# Interface mutations in a nanobody designed against a fungal 3'-5' exonuclease domain

Target, from a 3'-5' exonuclease domain-containing protein of leotiomyceta: MATVQNYSVVDTIPALSSLISSLNHLPTDPPSLFFDIEGIKLGRHGSISLMSLYVAPQSTTYIIDVHILSAEAFQVADTNNNSLKNILENADIPKVFFNIRNDSDALYSLYSISINGIIDIQLLELAT

Starting nanobody: QVQLVESGGGSVQAGGSLRLSCAASGVTFIIFRMGWFRQAPGKQREFVAAINVIFGYTYYADSVKGRFTITRDNAKNTMYLQMDSLKPEDTAVYYCNAEIFRRGRGLNEYWGQGTQVTVSS

Predicted structure:
């Protein structure tokens, strides 16, 4: 049976600020936040930069349109002065990435984000 | 504790089909990734297929693309490998593999015991 999840596109500042506000005080064990930068195929609507965020307690995948939002995707703060950059850099908030090496390099080089608190999922047997 | 149990192996003629299952059981866990590896006698274990359980992306070795399909039943914590158009070179022991986060224990890799698949010409 295929997994059925809610999807939400985040391509405006209000939608992004609302998303960030919903990420406060989420469980850390197991982790609540799952990221993939390379999992969405690009089309004329998706631009060249998308970030998928699955939020486990909400059973929802957010597709954050970094092409449209640019640096504001990471810098826009909610009312508690949280931003996606703050979440990504906060070691106390565990974040799951799949094959993080290229994602970490891109986030740092393009947006000056030093990710912390990473749980990296890799297909270890493929490396041998 | 967490256990991975494979089933569905057996013998078939070339061109036939088999469906492998891998069920995960245990206390309080989240499966992040599941996959299948295989090992023929005297050869190194090789990747067959995997599924990103969170986002649903699937990955296949070139040798099985178009013939094998990996799926998952989230309600049963079970992964399936549908193997169609089987060839003698698919003969191997097939192993289920998973990366599983256990509350209080963190992320670990788990392996099943293996199930034999034999394809006769």

The site comprised target strand residues, including F34, D36 and Y54, and loops carrying D29–P31, V96, F98 and I119–A127. Numbering is sequential along each chain, with no antibody scheme. Binding was never measured; all structures and outcomes are computed predictions. Each candidate mutated the reference, the best nanobody up to that point.

## 1. F55V, Y57W, R103I

In CDR2, F55 lay against target F34, F35, D36, S52, Y54, T61 and F98, and Y57 against D36. In CDR3, R103 touched target D29. The variant's predicted affinity sank far below the reference, and no reliable pose emerged. Valine may have been too small to replace the phenyl ring.

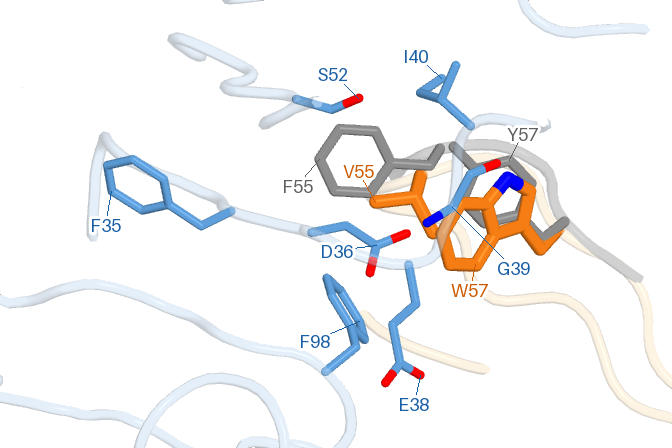
F55V and Y57W overlaid on the reference pose near target D36 and F98, with old side chains gray, new ones orange and target residues blue. The close-ups each come from a single predicted structure, whose polar contacts are dashed; the description keeps to bonds found in a majority of the models.

## 2. N52G, Y57F, E99P

N52 rested on target F98 and Y57 on D36, while E99 grazed I121. The model indicated a loss in affinity and could not place the nanobody confidently. Glycine and proline may have disturbed the loop backbones.

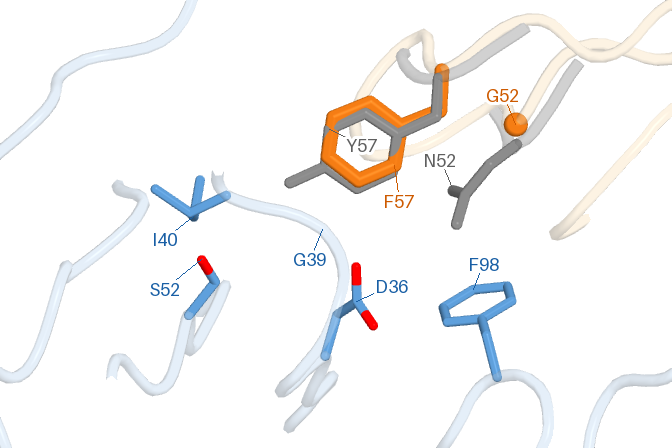
Y57F and N52G overlaid on the reference pose near target D36 and F98.

## 3. F32I, F101Y, R102E

In CDR1, F32 contacted target F34, V96 and I121. F101 met target P30, P31 and I119, and R102 brushed D29. This variant was predicted to be a weaker binder, with an uncertain pose. A hydroxyl among nonpolar residues, or a carboxylate near target D29, could have been unfavorable.

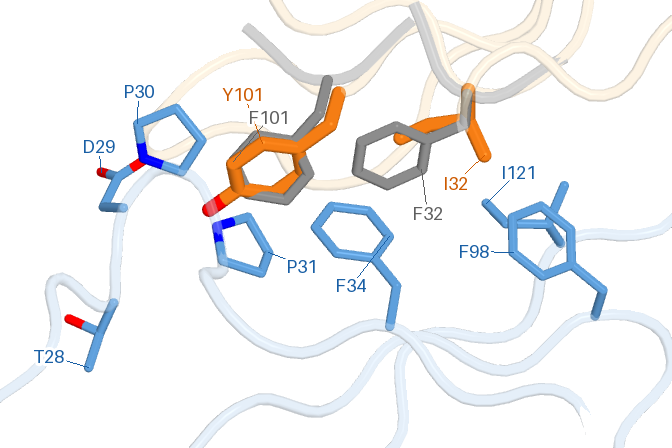
F101Y and F32I overlaid on the reference pose near target P31 and F34.

## 4. N52M, F55L, R103P

N52 touched target F98, F55 covered the strands, and R103 met target D29. Modelled affinity fell, and no dependable pose was found. Leucine is hydrophobic but lacks a flat ring, which may have mattered at position 55.

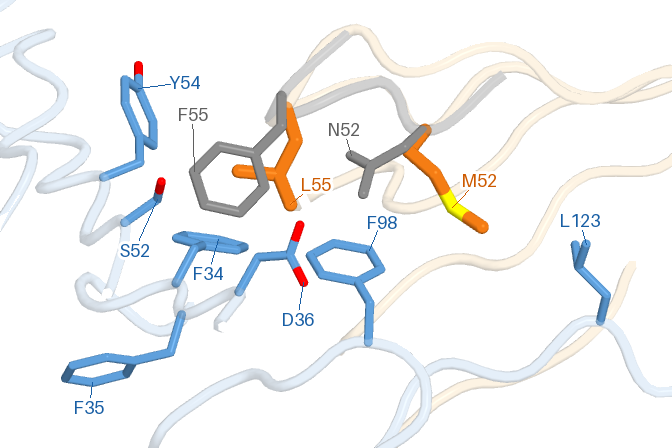
F55L and N52M overlaid on the reference pose near target Y54 and F98.

## 5. F32I, R103K, E109M

F32 lay against target F34, V96 and I121, and R103 against D29; E109 had no persistent partner. Predicted binding was stronger, and this candidate became the reference. I32 contacted target F34, F98 and I121, K103 reached D29 and P30, and M109 grazed L124. Lysine kept a positive charge beside the aspartate, while methionine removed a negative one near a hydrophobic loop. F32I also appeared in the weaker candidate 3, so its value probably depended on the accompanying mutations.

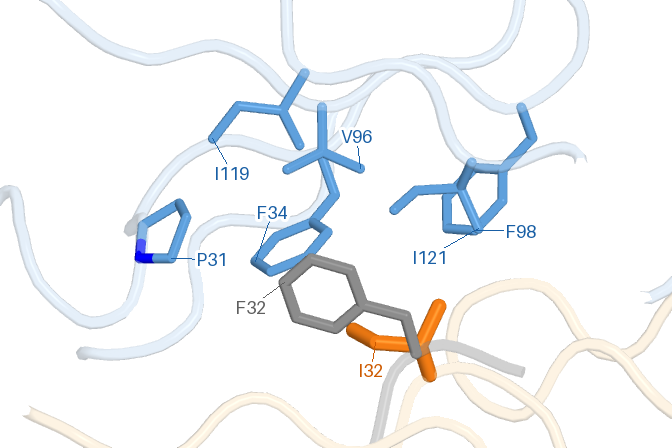
F32I among target F34, V96, F98 and I121.

## 6. F55I, F101M

F55 still covered the strands, and F101 now touched target P31, V96, I119 and I121. The prediction was a large setback, without a trustworthy pose. Every aliphatic replacement of F55 so far had accompanied a loss, suggesting that hydrophobicity alone was insufficient.

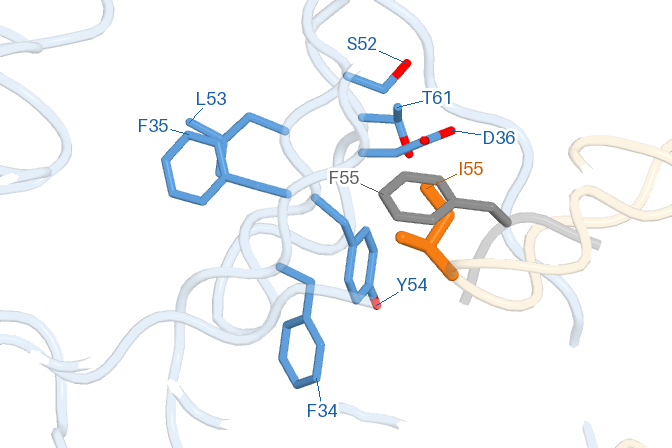
F55I beside target F34, D36 and Y54.

## 7. R33L, A50L, E99Q

R33 lay against target L124 and formed a salt bridge with E125. A50 had no lasting contact, and E99 skimmed target I121 and L124. Computed affinity dropped far below the reference, and the pose was unresolved. Leucine could not retain the salt bridge, although crowding at position 50 was also possible.

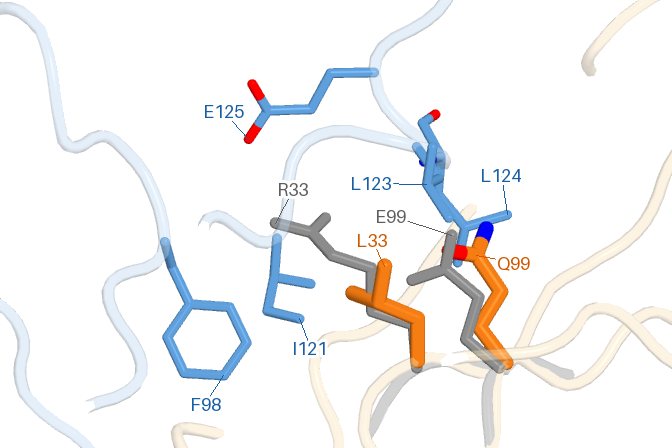
R33L and E99Q overlaid on the reference pose near target L124 and E125.

## 8. R33Y, N52T, Y57L

R33 paired with target E125, N52 touched F98, and Y57 hydrogen-bonded to D36 and E38. Predicted affinity was essentially unchanged, so the reference was kept. In a shifted pose, Y33 met target I121 and L123, T52 retained F98, and L57 made only glancing contacts. New packing, including framework F37 on target L126, may have offset the lost polar bonds. The R33 salt bridge thus appeared replaceable.

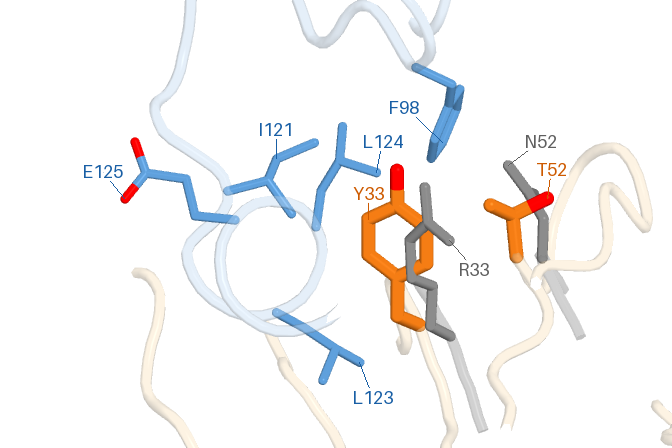
R33Y and N52T near target F98, I121 and E125.

## 9. Y59R, F101V

Y59 had no stable contact, whereas F101 touched target P31, V96, I119 and I121. This variant was modelled as a stronger binder and became the reference. R59 also lacked a partner, and V101 kept only target P31. The pose shifted, bringing nanobody F29 onto target P30, F34 and A56, while I30 and I32 each lost a contact. The smaller valine may have let CDR1 settle differently, but neither mutation was tested alone.

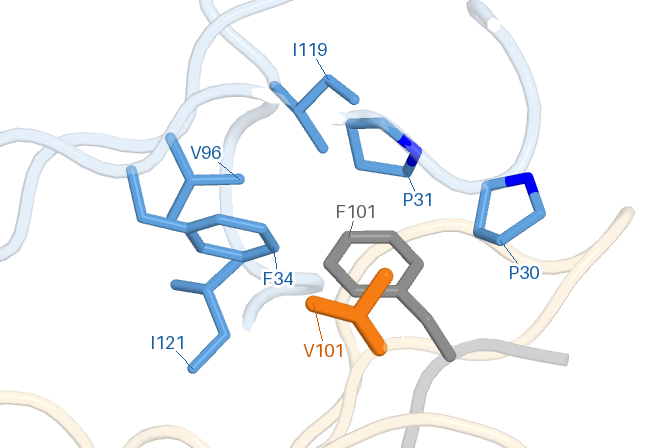
F101V near target P31, V96 and I119.

## 10. I54F, F55W, L107Y

Nanobody I54 contacted target F34, Y54 and F98, F55 lay on the strands, and L107 met target D120 and I121. Predicted affinity fell sharply, with no credible pose. All three side chains grew, possibly overfilling the interface.

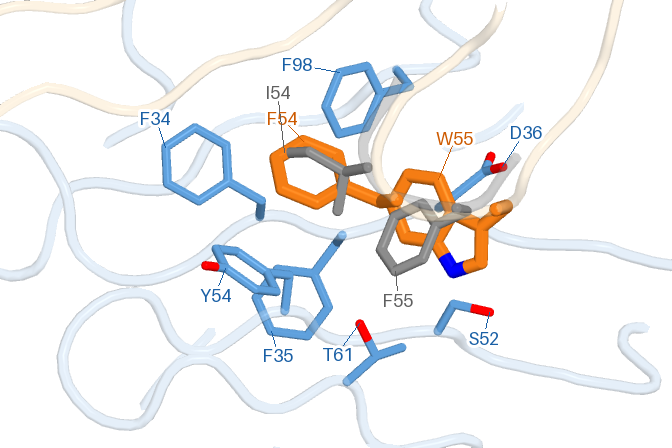
F55W and I54F near target F34, Y54 and F98.

## 11. F29Y, I30L, M109I

Nanobody F29 touched target P30, F34 and A56, I30 touched F34, and M109 touched I121. Modelled binding was stronger, and these mutations were carried forward. Y29 gave up target F34 but kept P30 and A56, and hydrogen-bonded to the backbone of P31. L30 and I109 retained their predecessors' partners. The new bond plausibly helped, since tyrosine adds a donor while preserving the ring, though it was not isolated.

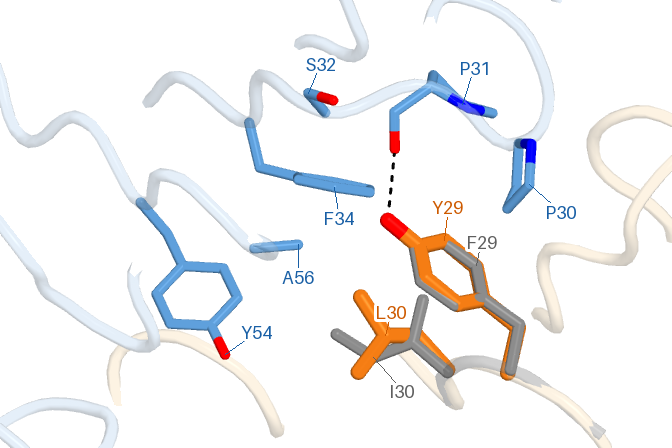
F29Y and I30L near target P30, P31, F34 and A56.

## 12. I32F, N52W, L107M

I32 contacted target F34 and F98, and N52 contacted F98. L107 lay on target D120 and I121, with a backbone hydrogen bond to Q122. The computed result was a major setback. The pose moved: F32 exchanged target F98 for V96, W52 stayed on F98, and M107 kept only I121. Nanobody R33 also lost a hydrogen bond to the target F98 backbone. The added bulk may have displaced both bonds.

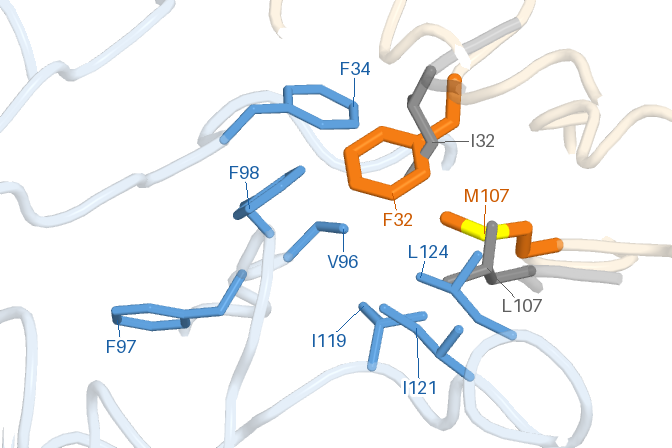
I32F and L107M near target V96, F98 and I121.

## 13. I32F, Y57R, L107I

I32 touched target F34 and F98, Y57 hydrogen-bonded to E38, and L107 held D120–Q122. Predicted affinity slipped below the reference. F32 added target V96, R57 formed salt bridges with D36 and E38, and I107 met V96, I119 and I121. These gains did not explain the outcome; losing the backbone bond to target Q122 may have outweighed them.

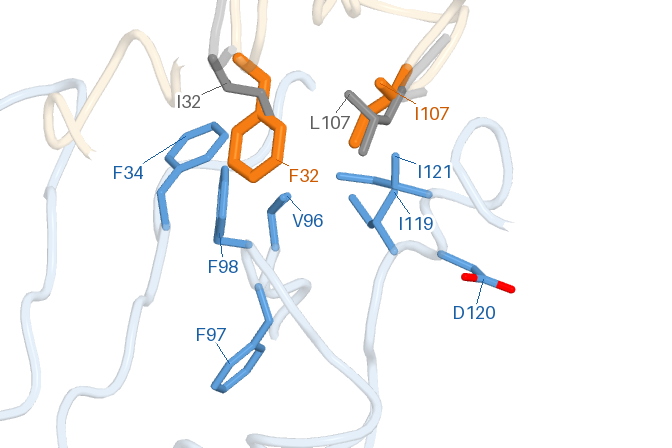
L107I and I32F near target V96, I119 and I121.

## 14. I54W, K103N, L107N

Nanobody I54 sat against target Y54 and F98, K103 against D29 and P30, and L107 against D120–Q122. The model gave a large loss in affinity and no convincing pose. Tryptophan may have crowded the target's rings, while the asparagines removed a positive charge and a hydrophobic side chain.

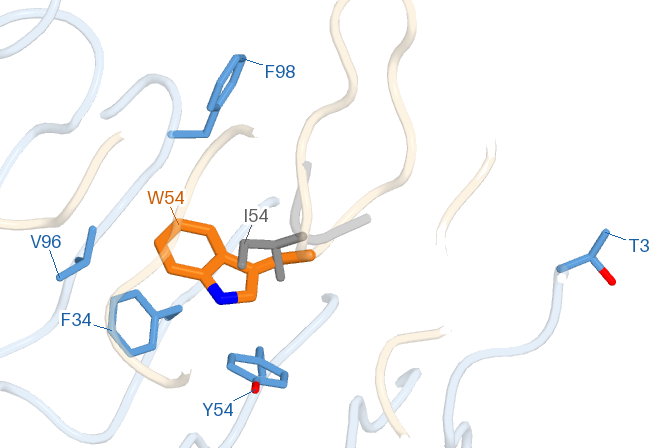
I54W near target F34, Y54 and F98.

## 15. N52F, V101Y, I109V

N52 touched target F98, V101 touched P31 and F34, and I109 touched I121. This variant was predicted to be a much weaker binder. In an altered pose, F52 met target F98 and L123, Y101 met P30 and P31, and V109 lost steady contact. The R33 bond to the target F98 backbone also disappeared, as in candidate 12, suggesting that a ring at position 52 pushed the partners out of register.

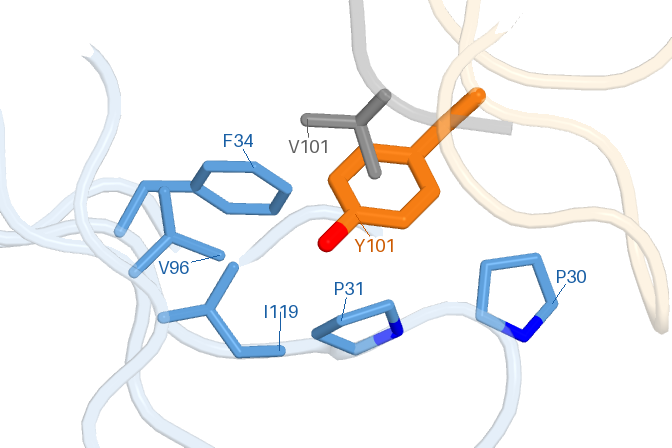
V101Y near target P30, P31 and F34.

## Final design and target preferences

Candidate 11 was the best overall, carrying F29Y, I30L, F32I, Y59R, F101V, R103K and E109I. Its predicted binding far exceeded that of the starting nanobody, with moderate confidence in the interface.

Final sequence: QVQLVESGGGSVQAGGSLRLSCAASGVTYLIIRMGWFRQAPGKQREFVAAINVIFGYTRYADSVKGRFTITRDNAKNTMYLQMDSLKPEDTAVYYCNAEIVRKGRGLNIYWGQGTQVTVSS

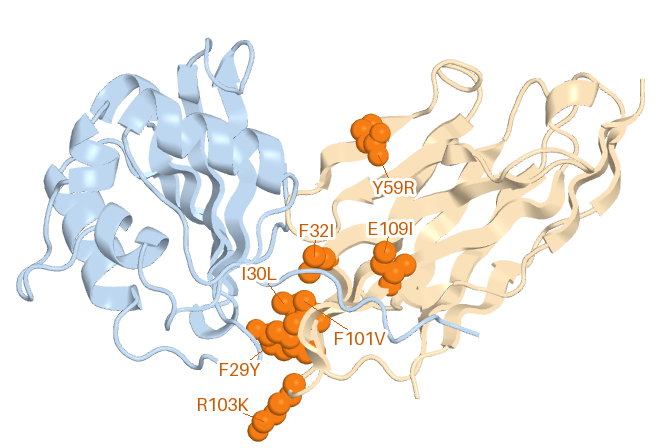
The final complex, with the target pale blue, the nanobody pale orange and side chains differing from the start as orange spheres.

Because mutations came in groups, preferences at single positions remained inferences. The predictions favored phenylalanine at nanobody position 55, spread across the target strands, with aliphatic L30, I32 and I54 against target F34, Y54 and F98. They also favored compact V101 beside target P31, and L107 and I109 on target I121.

Polar contacts surrounded this hydrophobic center. Nanobody Y29, R33 and L107 bonded to the target backbone at P31, F98 and Q122, respectively. Y57 bonded to target E38, K103 and G104 met D29, and R102, R105 and Y110 engaged E125.

The predictions argued against replacing F55 or L107, enlarging I54, and placing aromatic rings at nanobody positions 32, 52 or 101. At position 52, only threonine appeared tolerated in place of asparagine. Extra bulk or salt bridges generally seemed a poor exchange for the backbone hydrogen bonds.